Student: One lysine stands out at this site, set in the middle of an exposed strand of the target, a homing endonuclease from Caudoviricetes.

The target sequence is: MLTQAELKHILDYNPETGIFTWKNPHKQGRAKPGKPAGTIKLCGSVGSKRPYHYIHFGRKWYRSHRLAWLYMTGSWPEKEIDHINNNTLDNRFVNLREADHQQNGYNKKLQANNTSGVKGVYWDKSRCKWMARLNINGRMVNLGLFANIEDAVKKIMEEREKNHGEFCNHG

The starting minibinder is: MSEEGAKAIAEAILKGKPMDAYEEEDGVTVIVVGGDDPKNPPKLTFPKKENSTETVTLKDGSEAELTSSYDKDSDTLSITVN

This is the structural model for those sequences.
């Protein structure tokens, strides 16, 4: 089983950026010392695919957020590692937390029951993010994806303010 | 333009900028999130059908290769910068 010492020999991790870089890659080729390591993989079932960052070494694919935990704490996590802001590509250490089954169940229940109630803000199940979309003169304009519902709502309200020149309905 | 998108995505991967990715009809779109213009985030769409590689020149003048590969058995798209 990979240890912290073995990991730190192979890779450097910057907890403030979430980036791993190669230190001593196992084989020659594109993995060179000083270069960023890893691959974004989008996989899973239809309607539930989420992107994750992976690193390949020692003939295995490792999830980068779990490597970050081992790197910083010295031990593999005993539980799942969650991304606090729900951005599964954001592997800064402050964005990672060890989750337990009770907290995960509560968070999922809130998501399932939490329809935004704000026109133009929708939960995107496949990305686990809030999508802001606004219908402007019969055309749907995608305003972005947000980890926090508040940011999506803020964006919708800002865009509505820009377009308040007598748009009769917003729905 | 796709060249501008490829440069932006490669820079974001290398510098750890906030990004997201989602599936579309024609492939997987990767975006830089939290930018100044959320209506037009820097983005690039990678096709699910074939491996592709695009060479990009970064702001510092160095070159990087932005590569995608699709494994149909696992329905997995992989994106790497070298």
């Amino acid at each position: 089983m990979l240890t912290q010492a073995e990991l730190k020999h192979i890779l450097d991790y910057n907890p403030e950026t979430g980036i791993f870089t190669w230190k001593n890659p196992h084989k020659q080729g594109r993995a060179k010392p000083g270069k960023p390591a890893g691959t974004i993989k989008l996989c899973g079932s239809v309607g539930s695919k989420r992107p994750y960052h992976y690193i390949h070494f020692g003939r295995k694919w490792y999830r980068s957020h779990r490597l970050a935990w081992l790197y910083m704490t010295g031990s593999w996590p005993e539980k799942e590692i969650d991304h606090i802001n729900n951005n599964t590509l954001d592997n800064r250490f402050v964005n990672l937390r060890e989750a337990d089954h009770q907290q995960n169940g509560y968070n999922k229940k809130l998501q399932a029951n939490n329809t935004s109630g704000v026109k133009g803000v929708y939960w995107d199940k496949s990305r686990c993010k809030w999508m802001a979309r606004l219908n402007i003169n019969g055309r749907m304009v995608n305003l972005g994806l947000f980890a926090n519902i508040e940011d999506a709502v803020k964006k919708i309200m800002e865009e509505r303010e820009k377009n308040h020149g007598e748009f009769c309905n917003h729905g | 333009m796709s060249e501008e998108g490829a440069k932006a995505i490669a820079e974001a991967i290398l510098k750890g900028k906030p990004m997201d990715a989602y599936e579309e009809e024609d492939g997987v779109t990767v975006i830089v999130v939290g930018g100044d213009d959320p209506k037009n985030p820097p983005k690039l769409t990678f096709p699910k059908k074939e491996n592709s590689t695009e060479t990009v020149t970064l702001k510092d003048g160095s070159e990087a290769e932005l590569t995608s590969s699709y494994d149909k058995d696992s329905d997995t798209l992989s994106i790497t910068v070298n």

How do they meet?

Tutor: That lysine is target Lys41. The binder's last strand pairs with the backbone of its neighbours, Ile40 and Leu42, while the binder's helix and first strand add contacts nearby. All the structures and outcomes here are computed from models of the interface, not measured.

Student: Round one changes binder glutamate 65 to aspartate and serine 78 to aspartate. Glu65 forms a salt bridge with target Arg30, and Ser78 hydrogen-bonds to target Lys41. What happens?

Tutor: The pair is predicted to be strongly deleterious, so the starting sequence remains the working design. The variant cannot be placed reliably on the target, leaving no contacts to explain the loss.

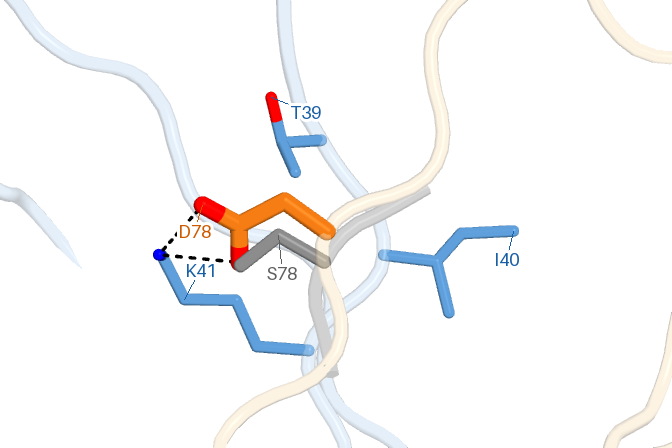
Serine 78 to aspartate near target Thr39, Ile40 and Lys41, with the old side chain gray, the new one orange and target residues blue. Only one of the repeated predictions is pictured each time, with dashes for its possible hydrogen bonds; the text follows the consensus of the predictions, so the two can differ.

Student: What about binder aspartate 75 to valine? Asp75 makes a salt bridge with target Lys49.

Tutor: It is predicted to be neutral and is not kept. The binder shifts, and Val75 rests against Lys49, taking over from binder Leu77 the backbone hydrogen bond with target Leu42. Gains and losses may roughly cancel.

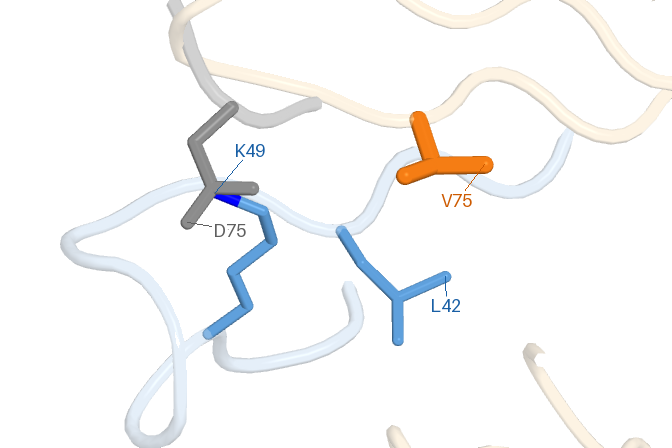
Aspartate 75 to valine beside target Leu42 and Lys49, with the old binder laid onto the new pose.

Student: In the binder's helix, Leu14 lies against target Pro36. How does leucine 14 to alanine fare?

Tutor: It gives a better predicted binder, and Ala14 enters the working design. Alanine only grazes target Ile19 and Pro36, and no new interaction explains the gain. Leucine's packing appears dispensable.

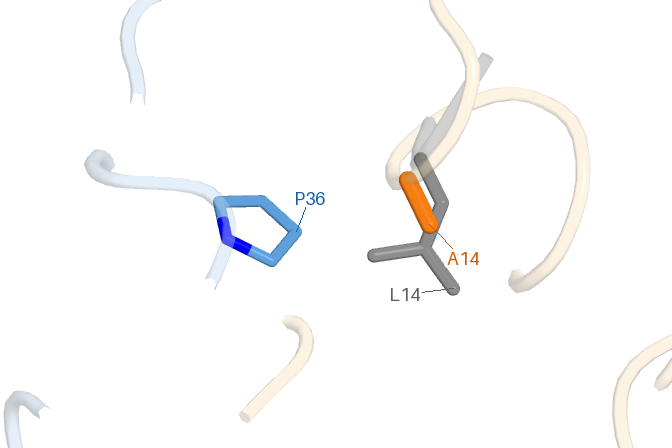
Leucine 14 to alanine beside target Pro36.

Student: Next come binder alanine 14 to lysine and valine 81 to alanine. Both old residues brush target Pro36, and Ala14 also brushes Ile19.

Tutor: The predicted effect is negative, so neither is retained. Both new residues only skim Pro36, and binder Ile13 loses its packing against target Ile40. A nonpolar patch may have loosened, through either substitution.

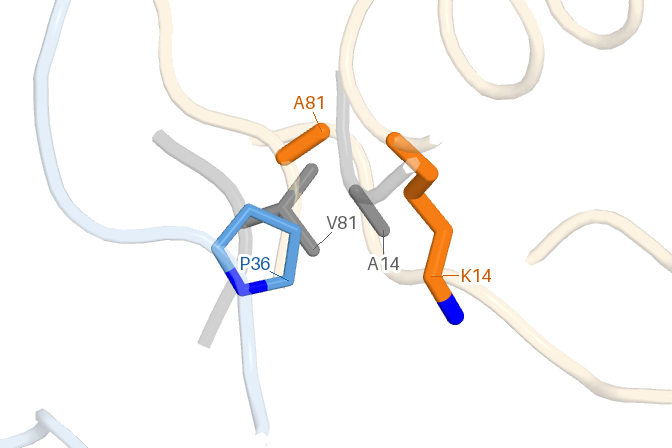
Alanine 14 to lysine and valine 81 to alanine near target Pro36.

Student: And binder glutamate 65 to leucine with leucine 77 to methionine? Glu65 pairs with target Arg30, and Leu77 shares a backbone hydrogen bond with target Leu42.

Tutor: Together they are predicted to be beneficial, and both carry forward. Leu65 lies against Arg30, Met77 preserves the backbone bond, and binder Glu23 gains a salt bridge with target Lys49. Arginine's hydrocarbon stem may suit a leucine neighbour, but the credit cannot be divided between the substitutions.

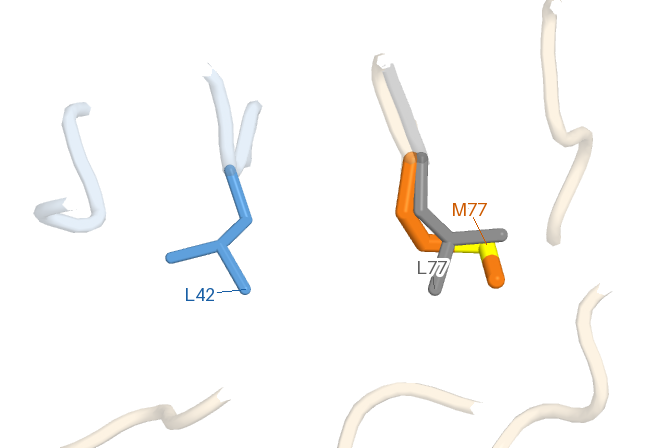
Leucine 77 to methionine beside target Leu42, with the old binder laid onto the new pose.

Student: Round six changes binder serine 78 to aspartate and threonine 80 to glutamine. The old residues hydrogen-bond to target Lys41 and Thr39, respectively.

Tutor: This variant is far less likely to bind, by the model, and is dropped. Yet Asp78 forms a salt bridge with Lys41, and Gln80 still bonds to Thr39, so the contacts do not explain it. Larger polar groups may cost more to strip of water than their bonds repay.

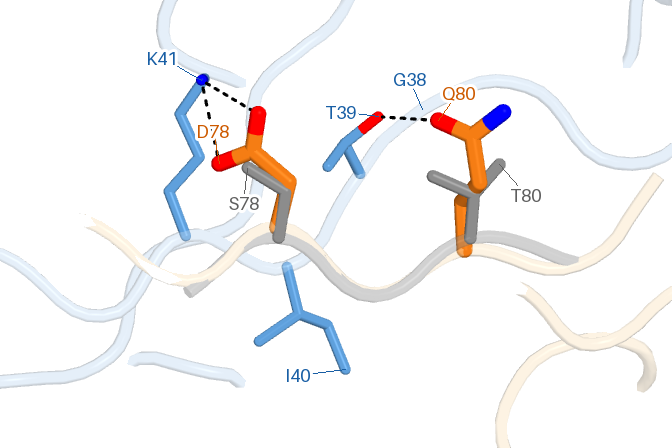
Serine 78 to aspartate and threonine 80 to glutamine along target Gly38, Thr39, Ile40 and Lys41.

Student: What of binder isoleucine 13 to leucine with lysine 48 to aspartate? Ile13 sits against target Ile40, while Lys48, in a loop, is near the like charge of target Lys49.

Tutor: The result is a poorer predicted binder, and the working design stands. Leu13 still meets Ile40, but Asp48 finds no lasting partner. The binder shifts, and its Val28 leaves target Leu42. That rearrangement may outweigh any relief of repulsion.

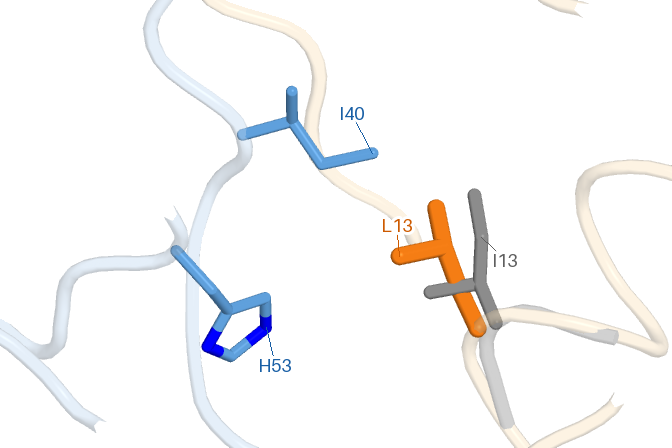
Isoleucine 13 to leucine near target Ile40 and His53.

Student: Then come binder aspartate 20 to histidine and asparagine 82 to histidine. Asp20, in the first strand, lightly touches target Pro51 and Leu89; the terminal Asn82 rests on target Arg30.

Tutor: The pair is predicted to be advantageous, and both join the working design. His20 has no stable target contact, while His82 lies against Arg30. Binder Ala14 and Val81 now pack against target Pro36, and binder Glu24 forms a salt bridge with target Lys125. The whole binder may sit more snugly, though neither histidine is tested alone.

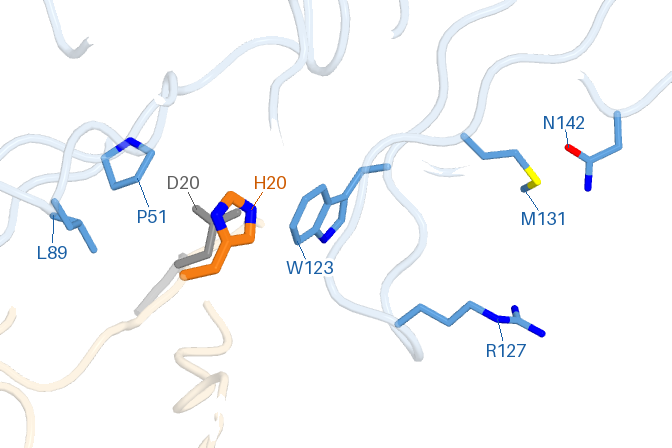
Aspartate 20 to histidine with target Pro51, Leu89 and Trp123 among the residues shown.

Student: What does binder serine 78 to lysine do? Ser78 still hydrogen-bonds to target Lys41.

Tutor: It is predicted to be severely damaging, so serine stays. Lys78 lies along target Thr39 and Lys41 without that bond, and binder Val81 loses its packing with target Pro36. Charge repulsion may contribute, but both aspartate variants also fare badly, suggesting that this position suits a small, uncharged hydrogen-bonding group.

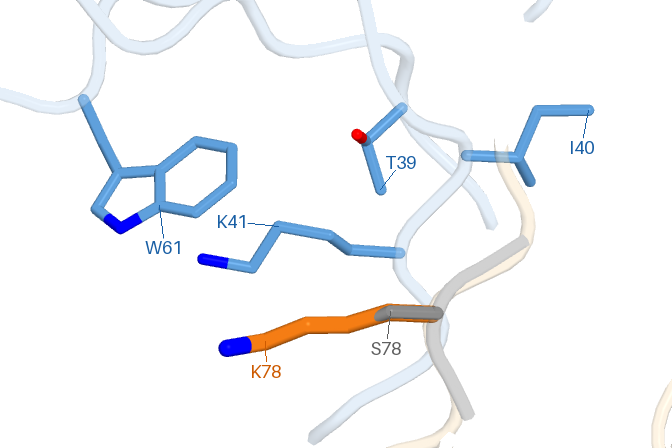
Serine 78 to lysine near target Thr39, Ile40, Lys41 and Trp61.

Student: Round ten combines binder alanine 14 to methionine and glutamate 23 to lysine. Ala14 contacts target Pro36, and Glu23 has its salt bridge with target Lys49.

Tutor: By the model, this one is less likely to bind, and it is set aside. Met14 keeps the proline contact, while Lys23 turns to target Leu42 and Gly44. Target Lys49 loses both that salt bridge and a backbone hydrogen bond with binder Asp75. The charge reversal is a plausible cause, though methionine may contribute.

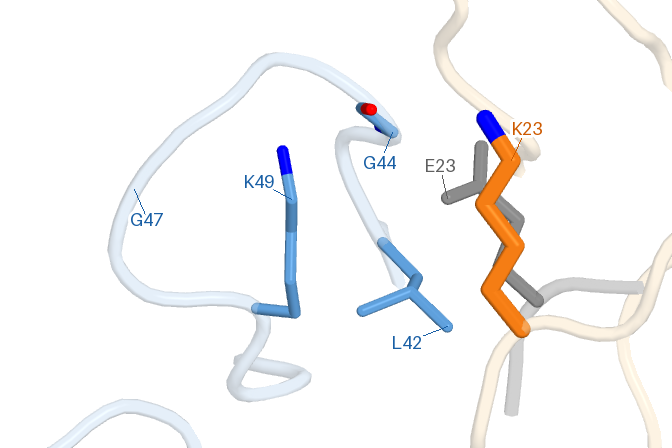
Glutamate 23 to lysine near target Leu42, Gly44, Gly47 and Lys49.

Student: Binder Ile79 pairs its backbone with target Ile40. What follows from isoleucine 79 to arginine?

Tutor: The predicted effect is strongly negative, and isoleucine remains. No trustworthy bound arrangement emerges. Arginine could in principle make the same backbone bond, so its long, charged side chain probably fits poorly where the strands join.

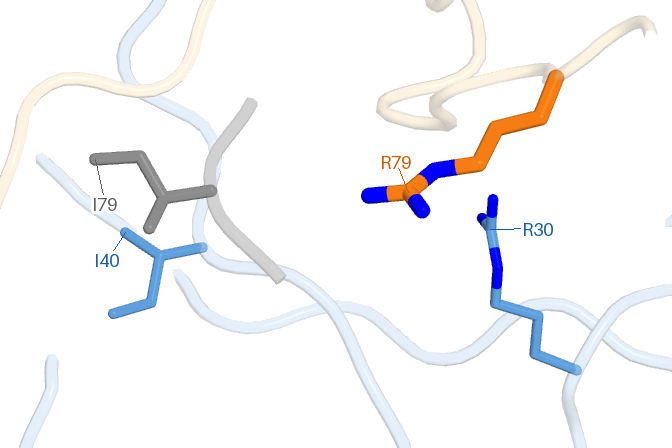
Isoleucine 79 to arginine near target Arg30 and Ile40, with the variant laid onto the earlier design's pose.

Student: And binder lysine 15 to arginine? From the helix, Lys15 just reaches target Thr17 and Ile19.

Tutor: It is predicted to be tolerated, with no real gain, and is not adopted. Arg15 makes the same faint contacts, although the salt bridge between binder Glu24 and target Lys125 disappears. Exchanging positive residues at the rim probably matters little.

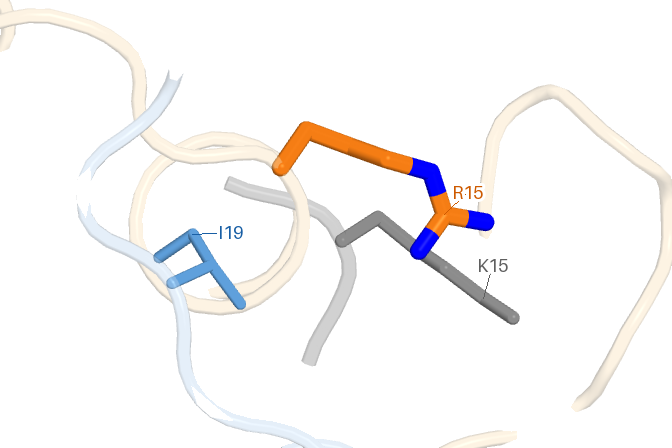
Lysine 15 to arginine beside target Ile19.

Student: Next are binder alanine 14 to lysine and histidine 82 to asparagine. Ala14 rests on target Pro36, and His82 on target Arg30.

Tutor: That makes a much poorer predicted binder, so both are discarded. The new residues keep those partners, but binder Val81 comes away from Pro36. Histidine's ring may suit arginine's flat end better than asparagine does. However, Lys14 also appears in an earlier unfavorable pair, so either could be responsible.

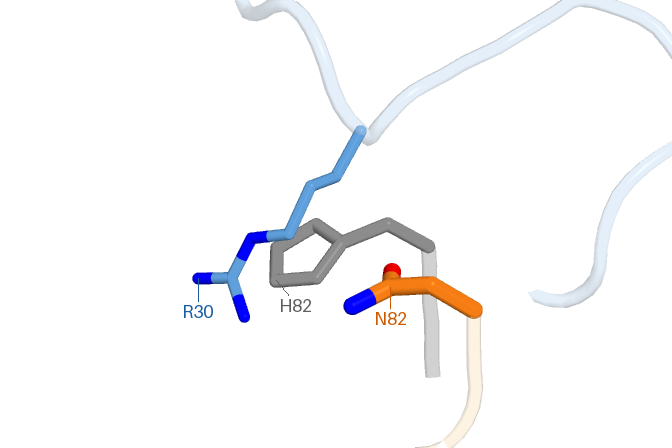
Histidine 82 to asparagine beside target Arg30.

Student: How about binder alanine 14 to isoleucine alone, at that same contact with target Pro36?

Tutor: The prediction is neutral, and the working design keeps alanine. Ile14 only brushes target Ile19 and Pro36. Binder Pro41 gains contact with target Cys128, while others lapse, including binder Val81 with Pro36. Since isoleucine is accommodated, size alone seems not to govern position 14.

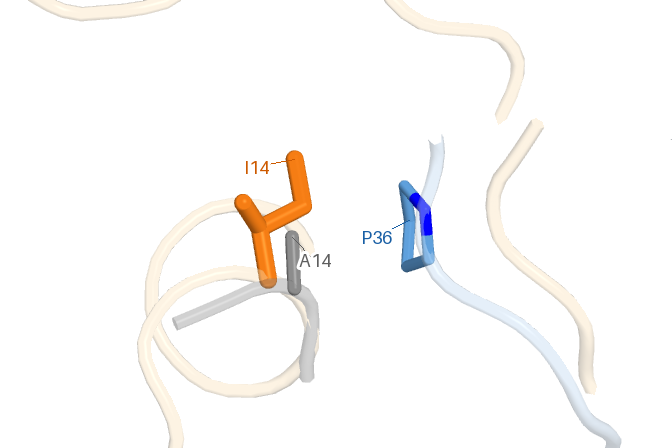
Alanine 14 to isoleucine beside target Pro36.

Student: What about binder glycine 16 to phenylalanine with leucine 65 to isoleucine? Gly16, in a loop, grazes target Thr17 and Ile19, and Leu65 lies against target Arg30.

Tutor: The combination is predicted to be highly deleterious and is not kept. Phe16 packs against Ile19, and Ile65 still meets Arg30. However, binder Ala14 leaves target Pro36, binder Met19 loses its backbone hydrogen bond to target Asn87, and binder Glu24 loses its salt bridge. The loop may need glycine's flexibility, though isoleucine's different branching could also matter.

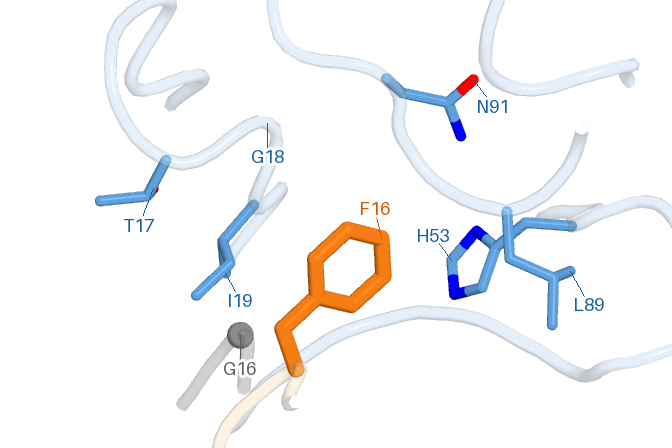
Glycine 16 to phenylalanine near target Thr17, Gly18, Ile19, His53, Leu89 and Asn91.

Student: Which design comes out best overall?

Tutor: The working design from round eight, a far better predicted binder than the start, with a confidently modelled interface. It carries leucine 14 to alanine, aspartate 20 to histidine, glutamate 65 to leucine, leucine 77 to methionine and asparagine 82 to histidine.

Its sequence is: MSEEGAKAIAEAIAKGKPMHAYEEEDGVTVIVVGGDDPKNPPKLTFPKKENSTETVTLKDGSEALLTSSYDKDSDTMSITVH

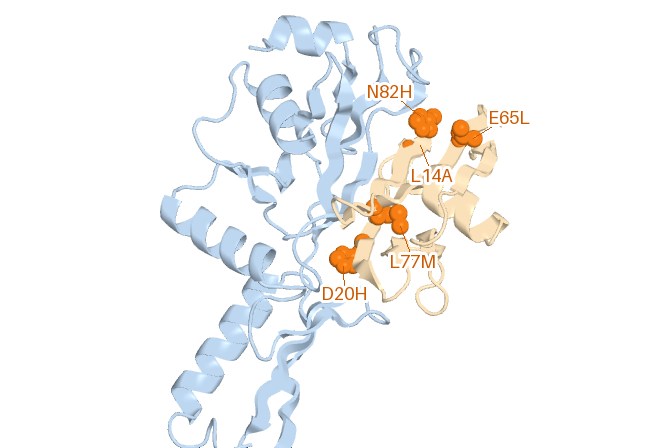
The final complex, with the target pale blue, the binder pale orange and side chains that differ from the start as orange spheres.

Student: So what does this target want from a binder?

Tutor: The predictions favor a strand paired with target Ile40 and Leu42, carrying nonpolar side chains at binder positions 77 and 79. Small hydroxyl residues at 78 and 80 supply hydrogen bonds to target Lys41 and Thr39.

Around that strand, they favor nonpolar packing: binder Ile13 on target Ile40, binder Val28 on target Leu42, and binder Ala14 and Val81 on target Pro36. Target Arg30 appears suited to binder Leu65 and His82, and target Lys49 to an acidic residue at binder position 23, though those preferences rest on paired substitutions.

They disfavor charge at binder position 78, even with a salt bridge available, and arginine at 79. Less certainly, they also argue against lysine at 14 or 23 and a bulky replacement for Gly16.